The starting design is a 125-residue nanobody modelled against a DUF2187 domain-containing protein from Lapidilactobacillus.

Target sequence: MEITAIKIGDQFKCQVKEDMDYHFTGEVEKIYEHAVLLHIIEHDARDNENVYELNNRIVVNCKQLSAIA

Starting nanobody: QVQLVESGGGLVQAGGSLRLSCAASGRTFSHYVMGWFRQAPGKEREFVAAIRMRDGSTYYADSVKGRFTISRDNAKNTVYLQMNSLKPEDTAVYYCAAALAITDGEYFGEPIEYWGQGTQVTVSS

Backbone model:
């Protein structure tokens, strides 16, 4: 997804296989040049430790975001 | 409270070596990229080297490749910069930095979340 199509507060269902092992839902907190900072709002319980270590935040390359909300 | 504390700076003759350390505390850094920037007087702060803490992948500025080596100790949340073949041009304040890793990214995270206070490295000719 192009970075210019993303707005603060947008929600994405993500599968990134880096830093998170399963699908999660994130809400856009900040928009950078090529990536977004997401607040993790829903996640698989098997990712509980990852989410704890990330403090509920993950930086996702905009190329890994899809229009599936 | 999160802190990054640098050590190992000092005065060294050209051609010499120094090893910088950056001890991180206050949280786990397993999902972070950690590394070093430097700033000489009158110049912009520039990237030196970074390491992805999760898998150990390393990144270097062209000006230091082959001379500097970055490494990490995840158990201690500590990053090291071995600086060999030092030149007067390497004189700068060296800052430890940390940012969340970017998924599918090869470089230091766009925003630096934490900065150290800096340690002076002076290379005399």
């Amino acid at each position: 997804m192009e970075i210019t199509a993303i707005k603060i507060g947008d929600q994405f269902k993500c599968q990134v296989k880096e830093d998170m092992d399963y699908h999660f839902t994130g809400e856009v907190e900040k928009i950078y040049e090529h990536a977004v900072l997401l607040h993790i709002i829903e996640h698989d319980a098997r990712d509980n430790e990852n989410v704890y270590e990330l403090n509920n935040r993950i930086v996702v390359n905009c190329k890994q975001l899809s229009a599936i909300a | 409270q999160v802190q990054l504390v640098e050590s190992g700076g000092g005065l060294v003759q050209a051609g010499g070596s120094l090893r910088l350390s950056c001890a991180a505390s206050g949280r786990t850094f397993s999902h972070y990229v950690m590394g070093w920037f430097r700033q000489a007087p009158g110049k912009e702060r520039e990237f030196v080297a970074a390491i992805r803490m999760r898998d150990g992948s390393t990144y270097y500025a062209d000006s230091v490749k082959g001379r500097f080596t970055i490494s990490r100790d995840n158990a201690k949340n500590t990053v090291y910069l071995q600086m060999n073949s030092l030149k007067p041009e390497d004189t700068a304040v060296y800052y430890c930095a940390a940012a969340l890793a970017i998924t599918d990214g090869e470089y230091f995270g766009e925003p630096i979340e934490y900065w150290g206070q800096g340690t002076q490295v002076t290379v005399s000719s």

Numbering runs sequentially along each chain, without an antibody scheme. In the binder's CDR1 loop, His31 lies against target Asp19, Asn50, Glu53 and Leu54. In CDR2, Arg52 and Arg54 form salt bridges with target Glu18 and Asp19, respectively. CDR3 covers the target strand from Arg57 to Asn61 and reaches the target loop at Tyr32.

Every structure here is computed, and every verdict on binding is a prediction drawn from the modelled interface, not a measurement. Each candidate mutates the best binder so far, called the parent sequence.

## Candidate 1

Binder Thr103 contacts target Val16, Gln64 and the strand around Val59, Pro111 touches target Tyr32, and Gly105 has no steady partner. How does T103D/G105I/P111L compare with the starting design in affinity?

It is predicted to outperform it and becomes the parent sequence. Asp103 hydrogen-bonds to the backbone of target Lys17 and Glu18, Leu111 spans target Tyr32 and Val59, and Ile105 makes no lasting contact. Backbone bonding and wider hydrophobic cover could both help.

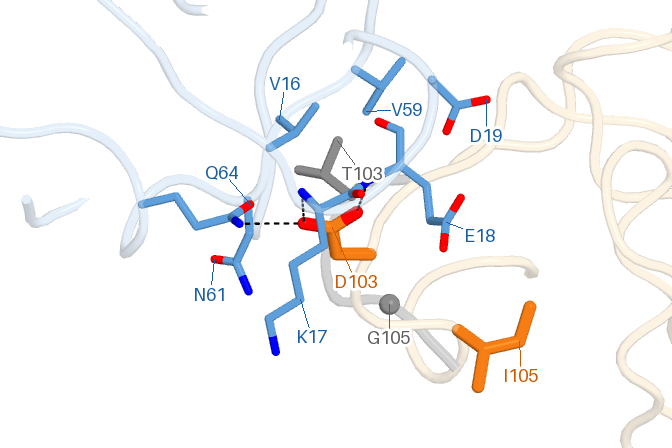
T103D and G105I near target Lys17, Glu18 and Gln64, with old side chains gray, new ones orange and target residues blue. Each close-up shows one of several predicted models, with close polar atoms joined by dashes; the text counts only contacts that most of the models share.

## Candidate 2

Binder His31 hydrogen-bonds to target Asp19 and Glu53, Tyr107 rests on target His34, and Leu111 covers target Tyr32 and Val59. Does H31M/Y107V/L111A disrupt association?

Yes, modelled association is severely disrupted. Val107 adds target Ala35 and Asn61, and Ala111 keeps leucine's partners, but Met31 only touches target Glu53 and Leu54. Losing histidine's hydrogen bonds is one plausible cause among the three mutations.

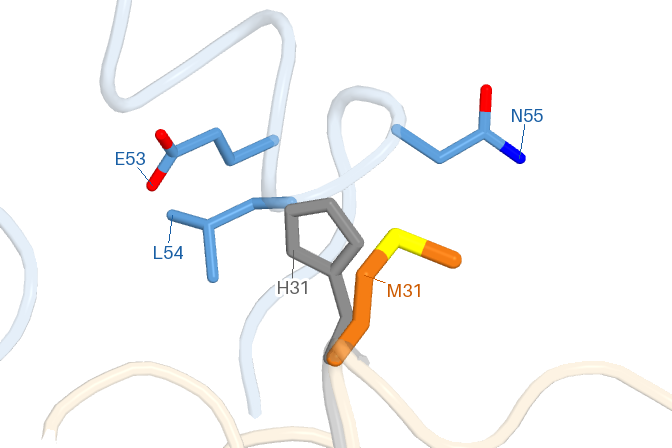
H31M beside target Glu53, Leu54 and Asn55, with the old binder laid onto the new pose.

## Candidate 3

Binder Asp103 hydrogen-bonds to target Gln64 and the backbone of Lys17 and Glu18. In which direction, if any, does D103T move binding?

Downward: predicted binding deteriorates sharply. Thr103 only grazes target Glu18 and Gln64, without recovering its original strand contacts. This lone reversal suggests that aspartate's hydrogen bonds matter in this parent sequence.

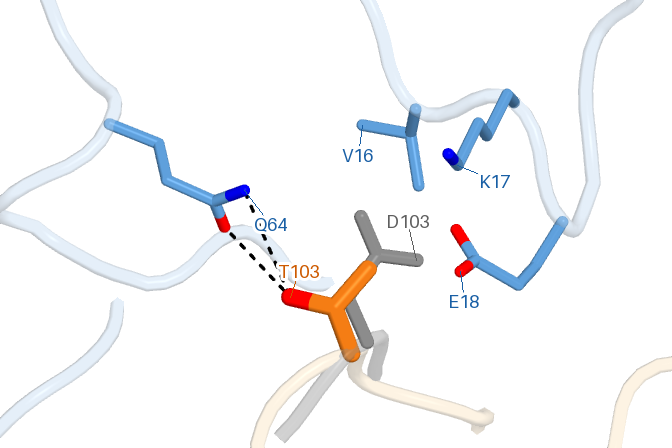
D103T with target Val16, Lys17, Glu18 and Gln64.

## Candidate 4

Binder Ser30 hydrogen-bonds to target Glu53, Tyr107 touches target His34, and Glu110 bonds to the backbone of target Glu33 and His34. Can I order S30Y/Y107S/E110T without worrying about losing binding?

No, binding is expected to drop steeply. No reliable pose emerges, so new contacts cannot be read. The shorter side chains at 107 and 110 may fail to reach the target loop.

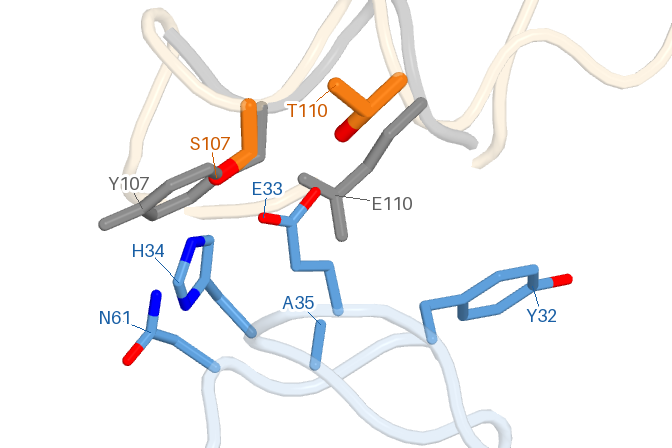
E110T and Y107S near target Tyr32, Glu33 and His34.

## Candidate 5

Binder Met53 and Ile105 lack steady partners, while Leu111 meets target Tyr32 and Val59. How does M53L/I105L/L111P compare with the parent sequence?

Its computed affinity falls far short. Neither new leucine engages the target, and Pro111 keeps target Tyr32 but loses Val59. That lost packing is a likely contributor, though the other mutations could act indirectly.

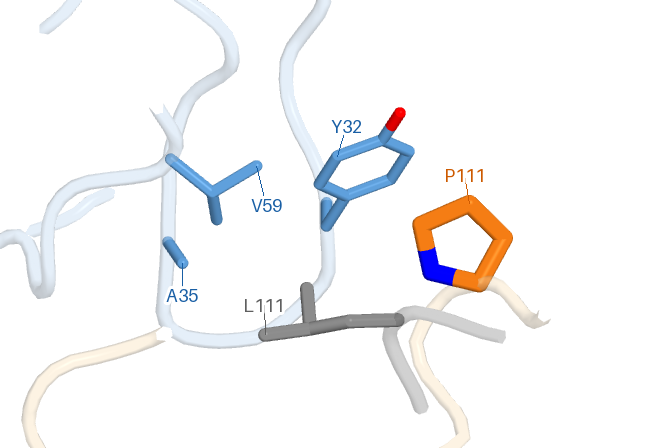
L111P with target Tyr32, Ala35 and Val59.

## Candidate 6

Binder Arg27 sits near the similarly charged target Arg57, Leu100 lies on target Arg57 and Val59, and Asp103 holds the target backbone at Lys17 and Glu18. Does R27T/L100I/D103G disrupt association?

Yes, association is predicted to suffer greatly. Thr27 has no steady partner, and Ile100 and Gly103 merely skim the target. Weakening two CDR3 contacts probably outweighs any relief from charge repulsion.

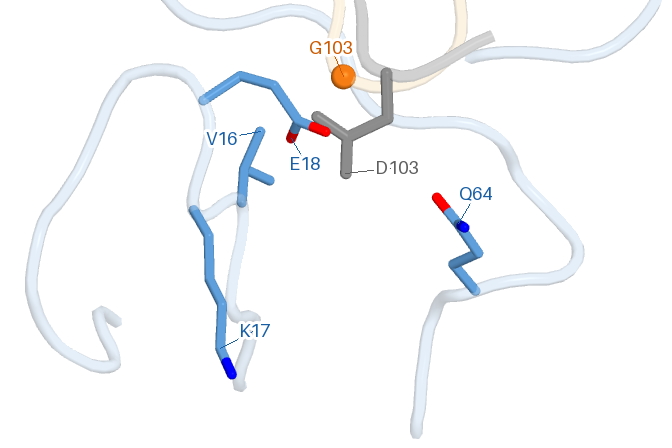
D103G near target Val16, Lys17, Glu18 and Gln64.

## Candidate 7

Binder Leu100 and Leu111 both touch target Val59, while Glu110 bonds to target Glu33 and His34. Which way, if any, does L100E/E110R/L111M shift binding?

Predicted binding moves far downward, and the complex cannot be placed with confidence. Putting a charge on a hydrophobic contact and reversing the charge at 110 are both possible causes.

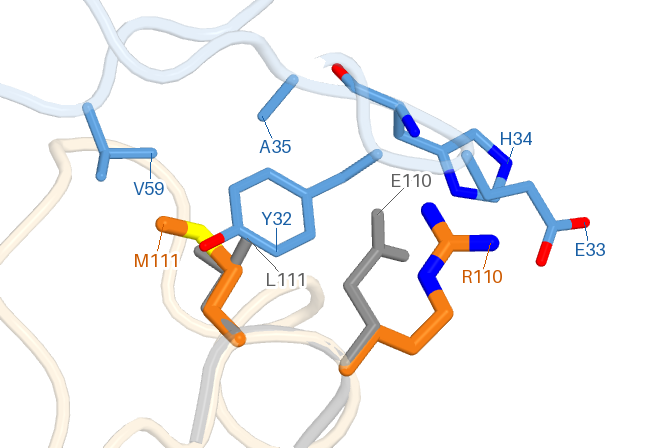
E110R and L111M near target Tyr32, Glu33, His34 and Val59, with the variant laid onto the earlier design's pose.

## Candidate 8

Binder Arg27 is close to target Arg57, Ile102 lies along target Val59, Val60 and Asn61, and Tyr107 meets target His34. Can I order R27G/I102G/Y107F and expect to keep binding?

Yes, binding is predicted to improve, and this becomes the parent sequence. Gly27 makes no steady contact, Gly102 only brushes the target, and Phe107 stays on target His34. Binder Arg52 gains a salt bridge with target Glu18. Less repulsion or a more flexible CDR3 may explain the gain, but no mutation is isolated.

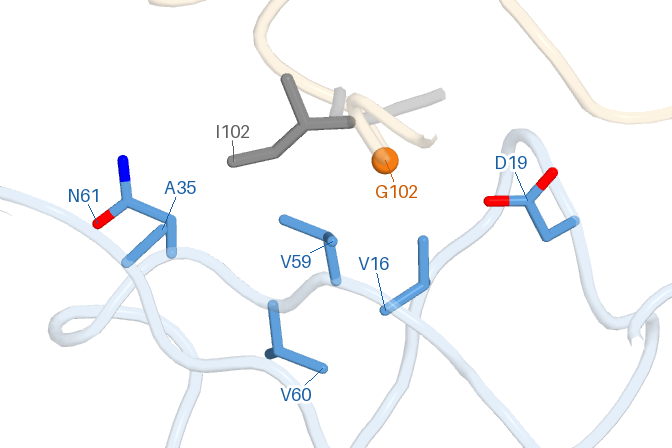
I102G beside target Val59, Val60 and Asn61.

## Candidate 9

Binder His31 nestles among target Asp19, Asn50, Glu53 and Leu54, hydrogen-bonding to both acids. How does H31T compare with the parent sequence in affinity?

It is predicted to fall far short, with no trustworthy pose. Threonine is probably too short to bridge the two acids as the histidine ring does.

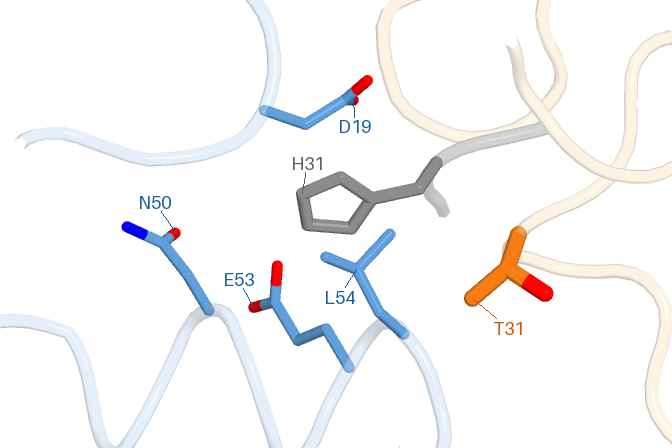
H31T among target Asp19, Asn50, Glu53 and Leu54.

## Candidate 10

Binder Ser30 now only brushes target Glu53. Does S30Y disrupt association?

Yes, modelled association weakens. Tyr30 touches target Glu53 just as lightly, while binder Arg54 trades a hydrogen bond with target Asn50 for a salt bridge with Glu18. These contacts do not clearly explain the loss.

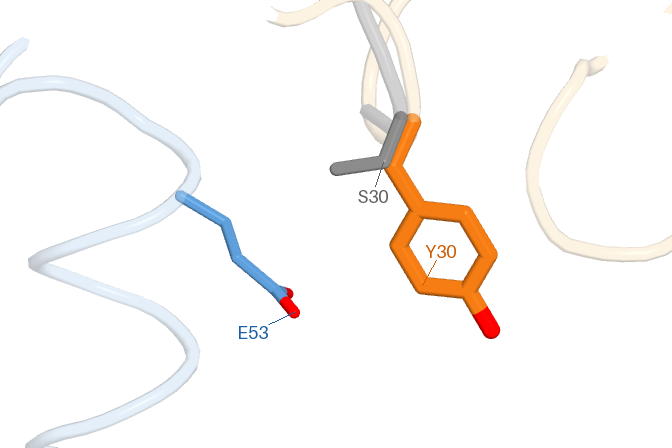
S30Y beside target Glu53.

## Candidate 11

Binder Leu100 rests against target Arg57 and Val59. What is the direction of any change in binding with L100V?

Downward: computed binding deteriorates greatly. Val100 touches target Leu54 instead. Although still hydrophobic, valine appears to lack the reach to cover the strand.

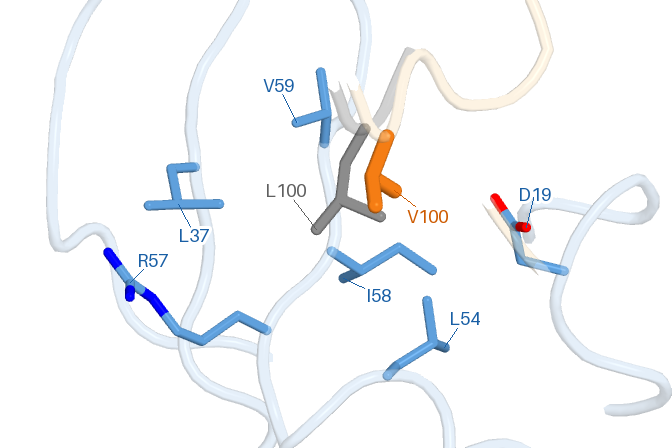
L100V near target Leu54, Arg57 and Val59.

## Candidate 12

The parent sequence still has Leu100 on target Arg57 and Val59. Can I order L100A without fear of losing binding?

No, a large drop is predicted, and the model finds no dependable pose. As with valine, a smaller side chain probably leaves the strand poorly covered.

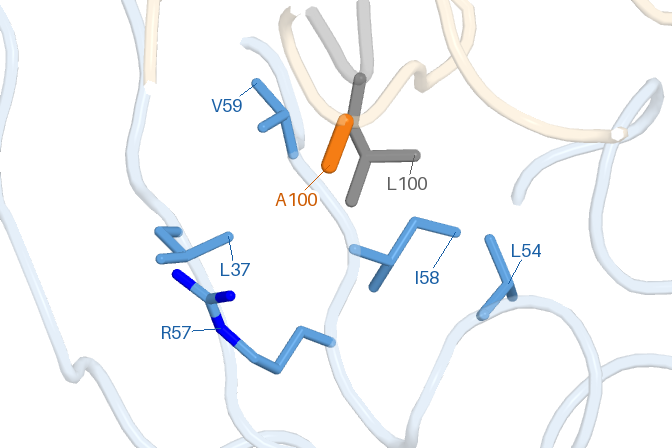
L100A with target Leu54, Arg57 and Val59.

## Candidate 13

Binder Asp103 bonds to target Lys17, Glu18 and Gln64, Phe107 touches target His34, and Leu111 spans target Tyr32 and Val59. How does D103T/F107Y/L111V compare with the parent sequence?

It trails far behind in predicted affinity. Tyr107 and Val111 keep the same partners, while Thr103 gives up the hydrogen bonds and leans on target Val59 and Asn61. Candidate 3 makes D103T the leading suspect, without clearing the others.

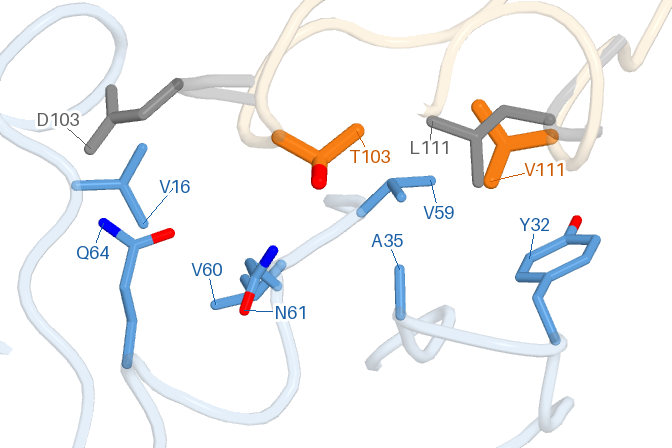
D103T and L111V near target Tyr32, Val59, Asn61 and Gln64.

## Candidate 14

Binder Glu110 hydrogen-bonds to the backbone of target Glu33 and His34, and to the His34 side chain. Does E110F disrupt association?

Yes, association is predicted to weaken. Phe110 only grazes target Tyr32 and Glu33. Glutamate's hydrogen bonds seem worth more than the cost of sitting near another acid.

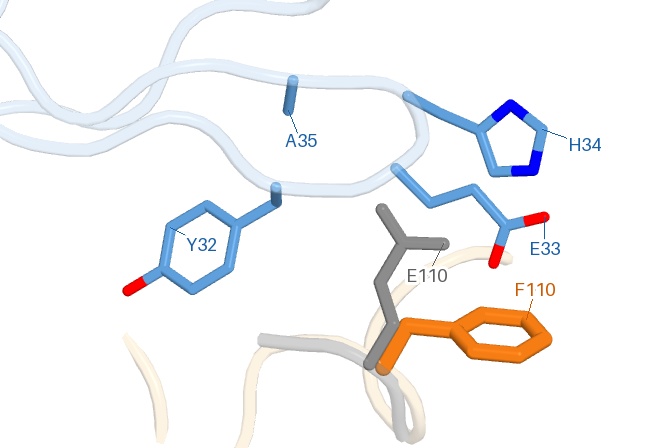
E110F beside target Tyr32, Glu33 and His34.

## Candidate 15

Binder Leu111 sits against target Tyr32 and Val59. Which way, if at all, does binding move with L111Y?

It moves steeply downward in the prediction. Tyr111 keeps both partners and adds target Ala35, so lost contacts are not the explanation. The bulky ring and its polar hydroxyl may fit this patch poorly.

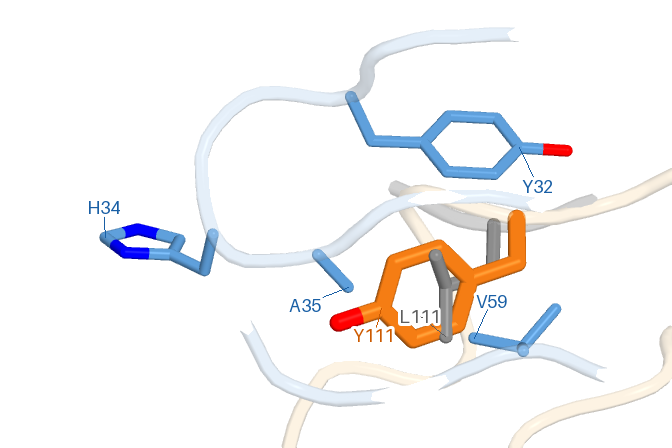
L111Y with target Tyr32, Ala35 and Val59.

## Candidate 16

Binder Asp103 touches target Val16 and bonds to Lys17, Glu18 and Gln64, with its charge close to that of Glu18. Can I order D103N without worrying about losing binding?

Yes, binding is expected to improve, and the mutation is kept. Asn103 lies against target Val16 and Val60 and hydrogen-bonds to the Asn61 backbone, while binder Arg54 gains a salt bridge with target Asp21. The amide probably relieves repulsion while preserving aspartate's shape and ability to hydrogen-bond. Neutrality alone seems insufficient, given the threonine results.

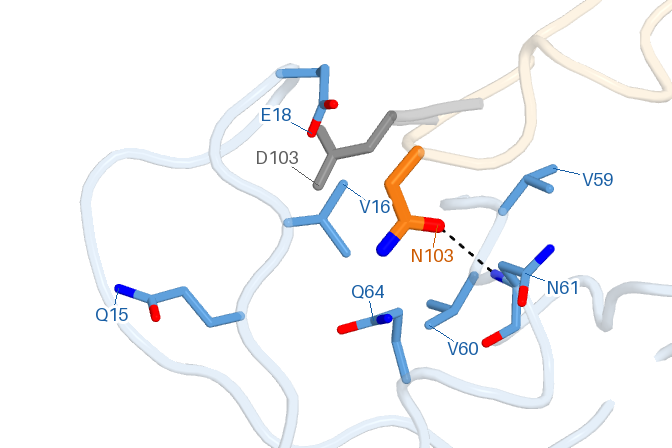
D103N near target Val16, Glu18, Val60 and Asn61.

## The resulting design

Candidate 16 is the best overall, with a confidently modelled interface and far better predicted binding than the start. It carries R27G, I102G, T103N, G105I, Y107F and P111L.

Final sequence: QVQLVESGGGLVQAGGSLRLSCAASGGTFSHYVMGWFRQAPGKEREFVAAIRMRDGSTYYADSVKGRFTISRDNAKNTVYLQMNSLKPEDTAVYYCAAALAGNDIEFFGELIEYWGQGTQVTVSS

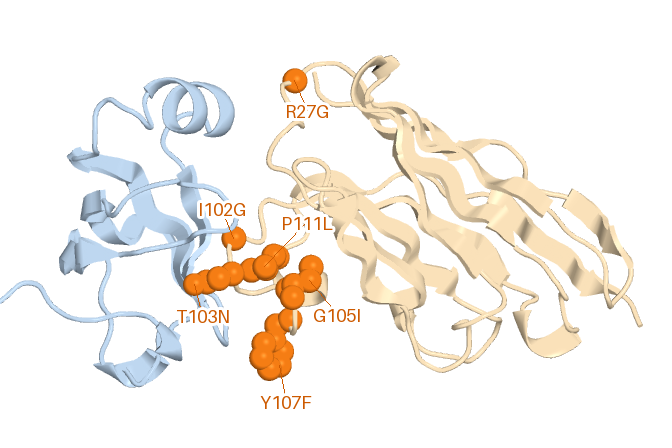
The whole final complex, with the target pale blue, the binder pale orange and side chains that differ from the start as orange spheres.

## What this target wants

The predictions favor leucine at binder positions 100 and 111, covering target Arg57, Val59 and Tyr32. Fit appears to matter beyond hydrophobicity, since smaller residues at 100 and tyrosine at 111 fare badly.

Around these leucines, they favor hydrogen-bonding side chains: His31 between target Asp19 and Glu53, Glu110 on the backbone of target Glu33 and His34, and asparagine at 103, ahead of aspartate and well ahead of threonine. Binder Arg54 and Glu113 complement target Asp21 and Arg57, though neither is tested by mutation. Gly27, Gly102 and Phe107 are supported only as a group, and Ile105 has no demonstrated role of its own.

The predictions argue against shortening the leucines, replacing His31 with threonine, or placing aromatic bulk at binder positions 30, 110 and 111.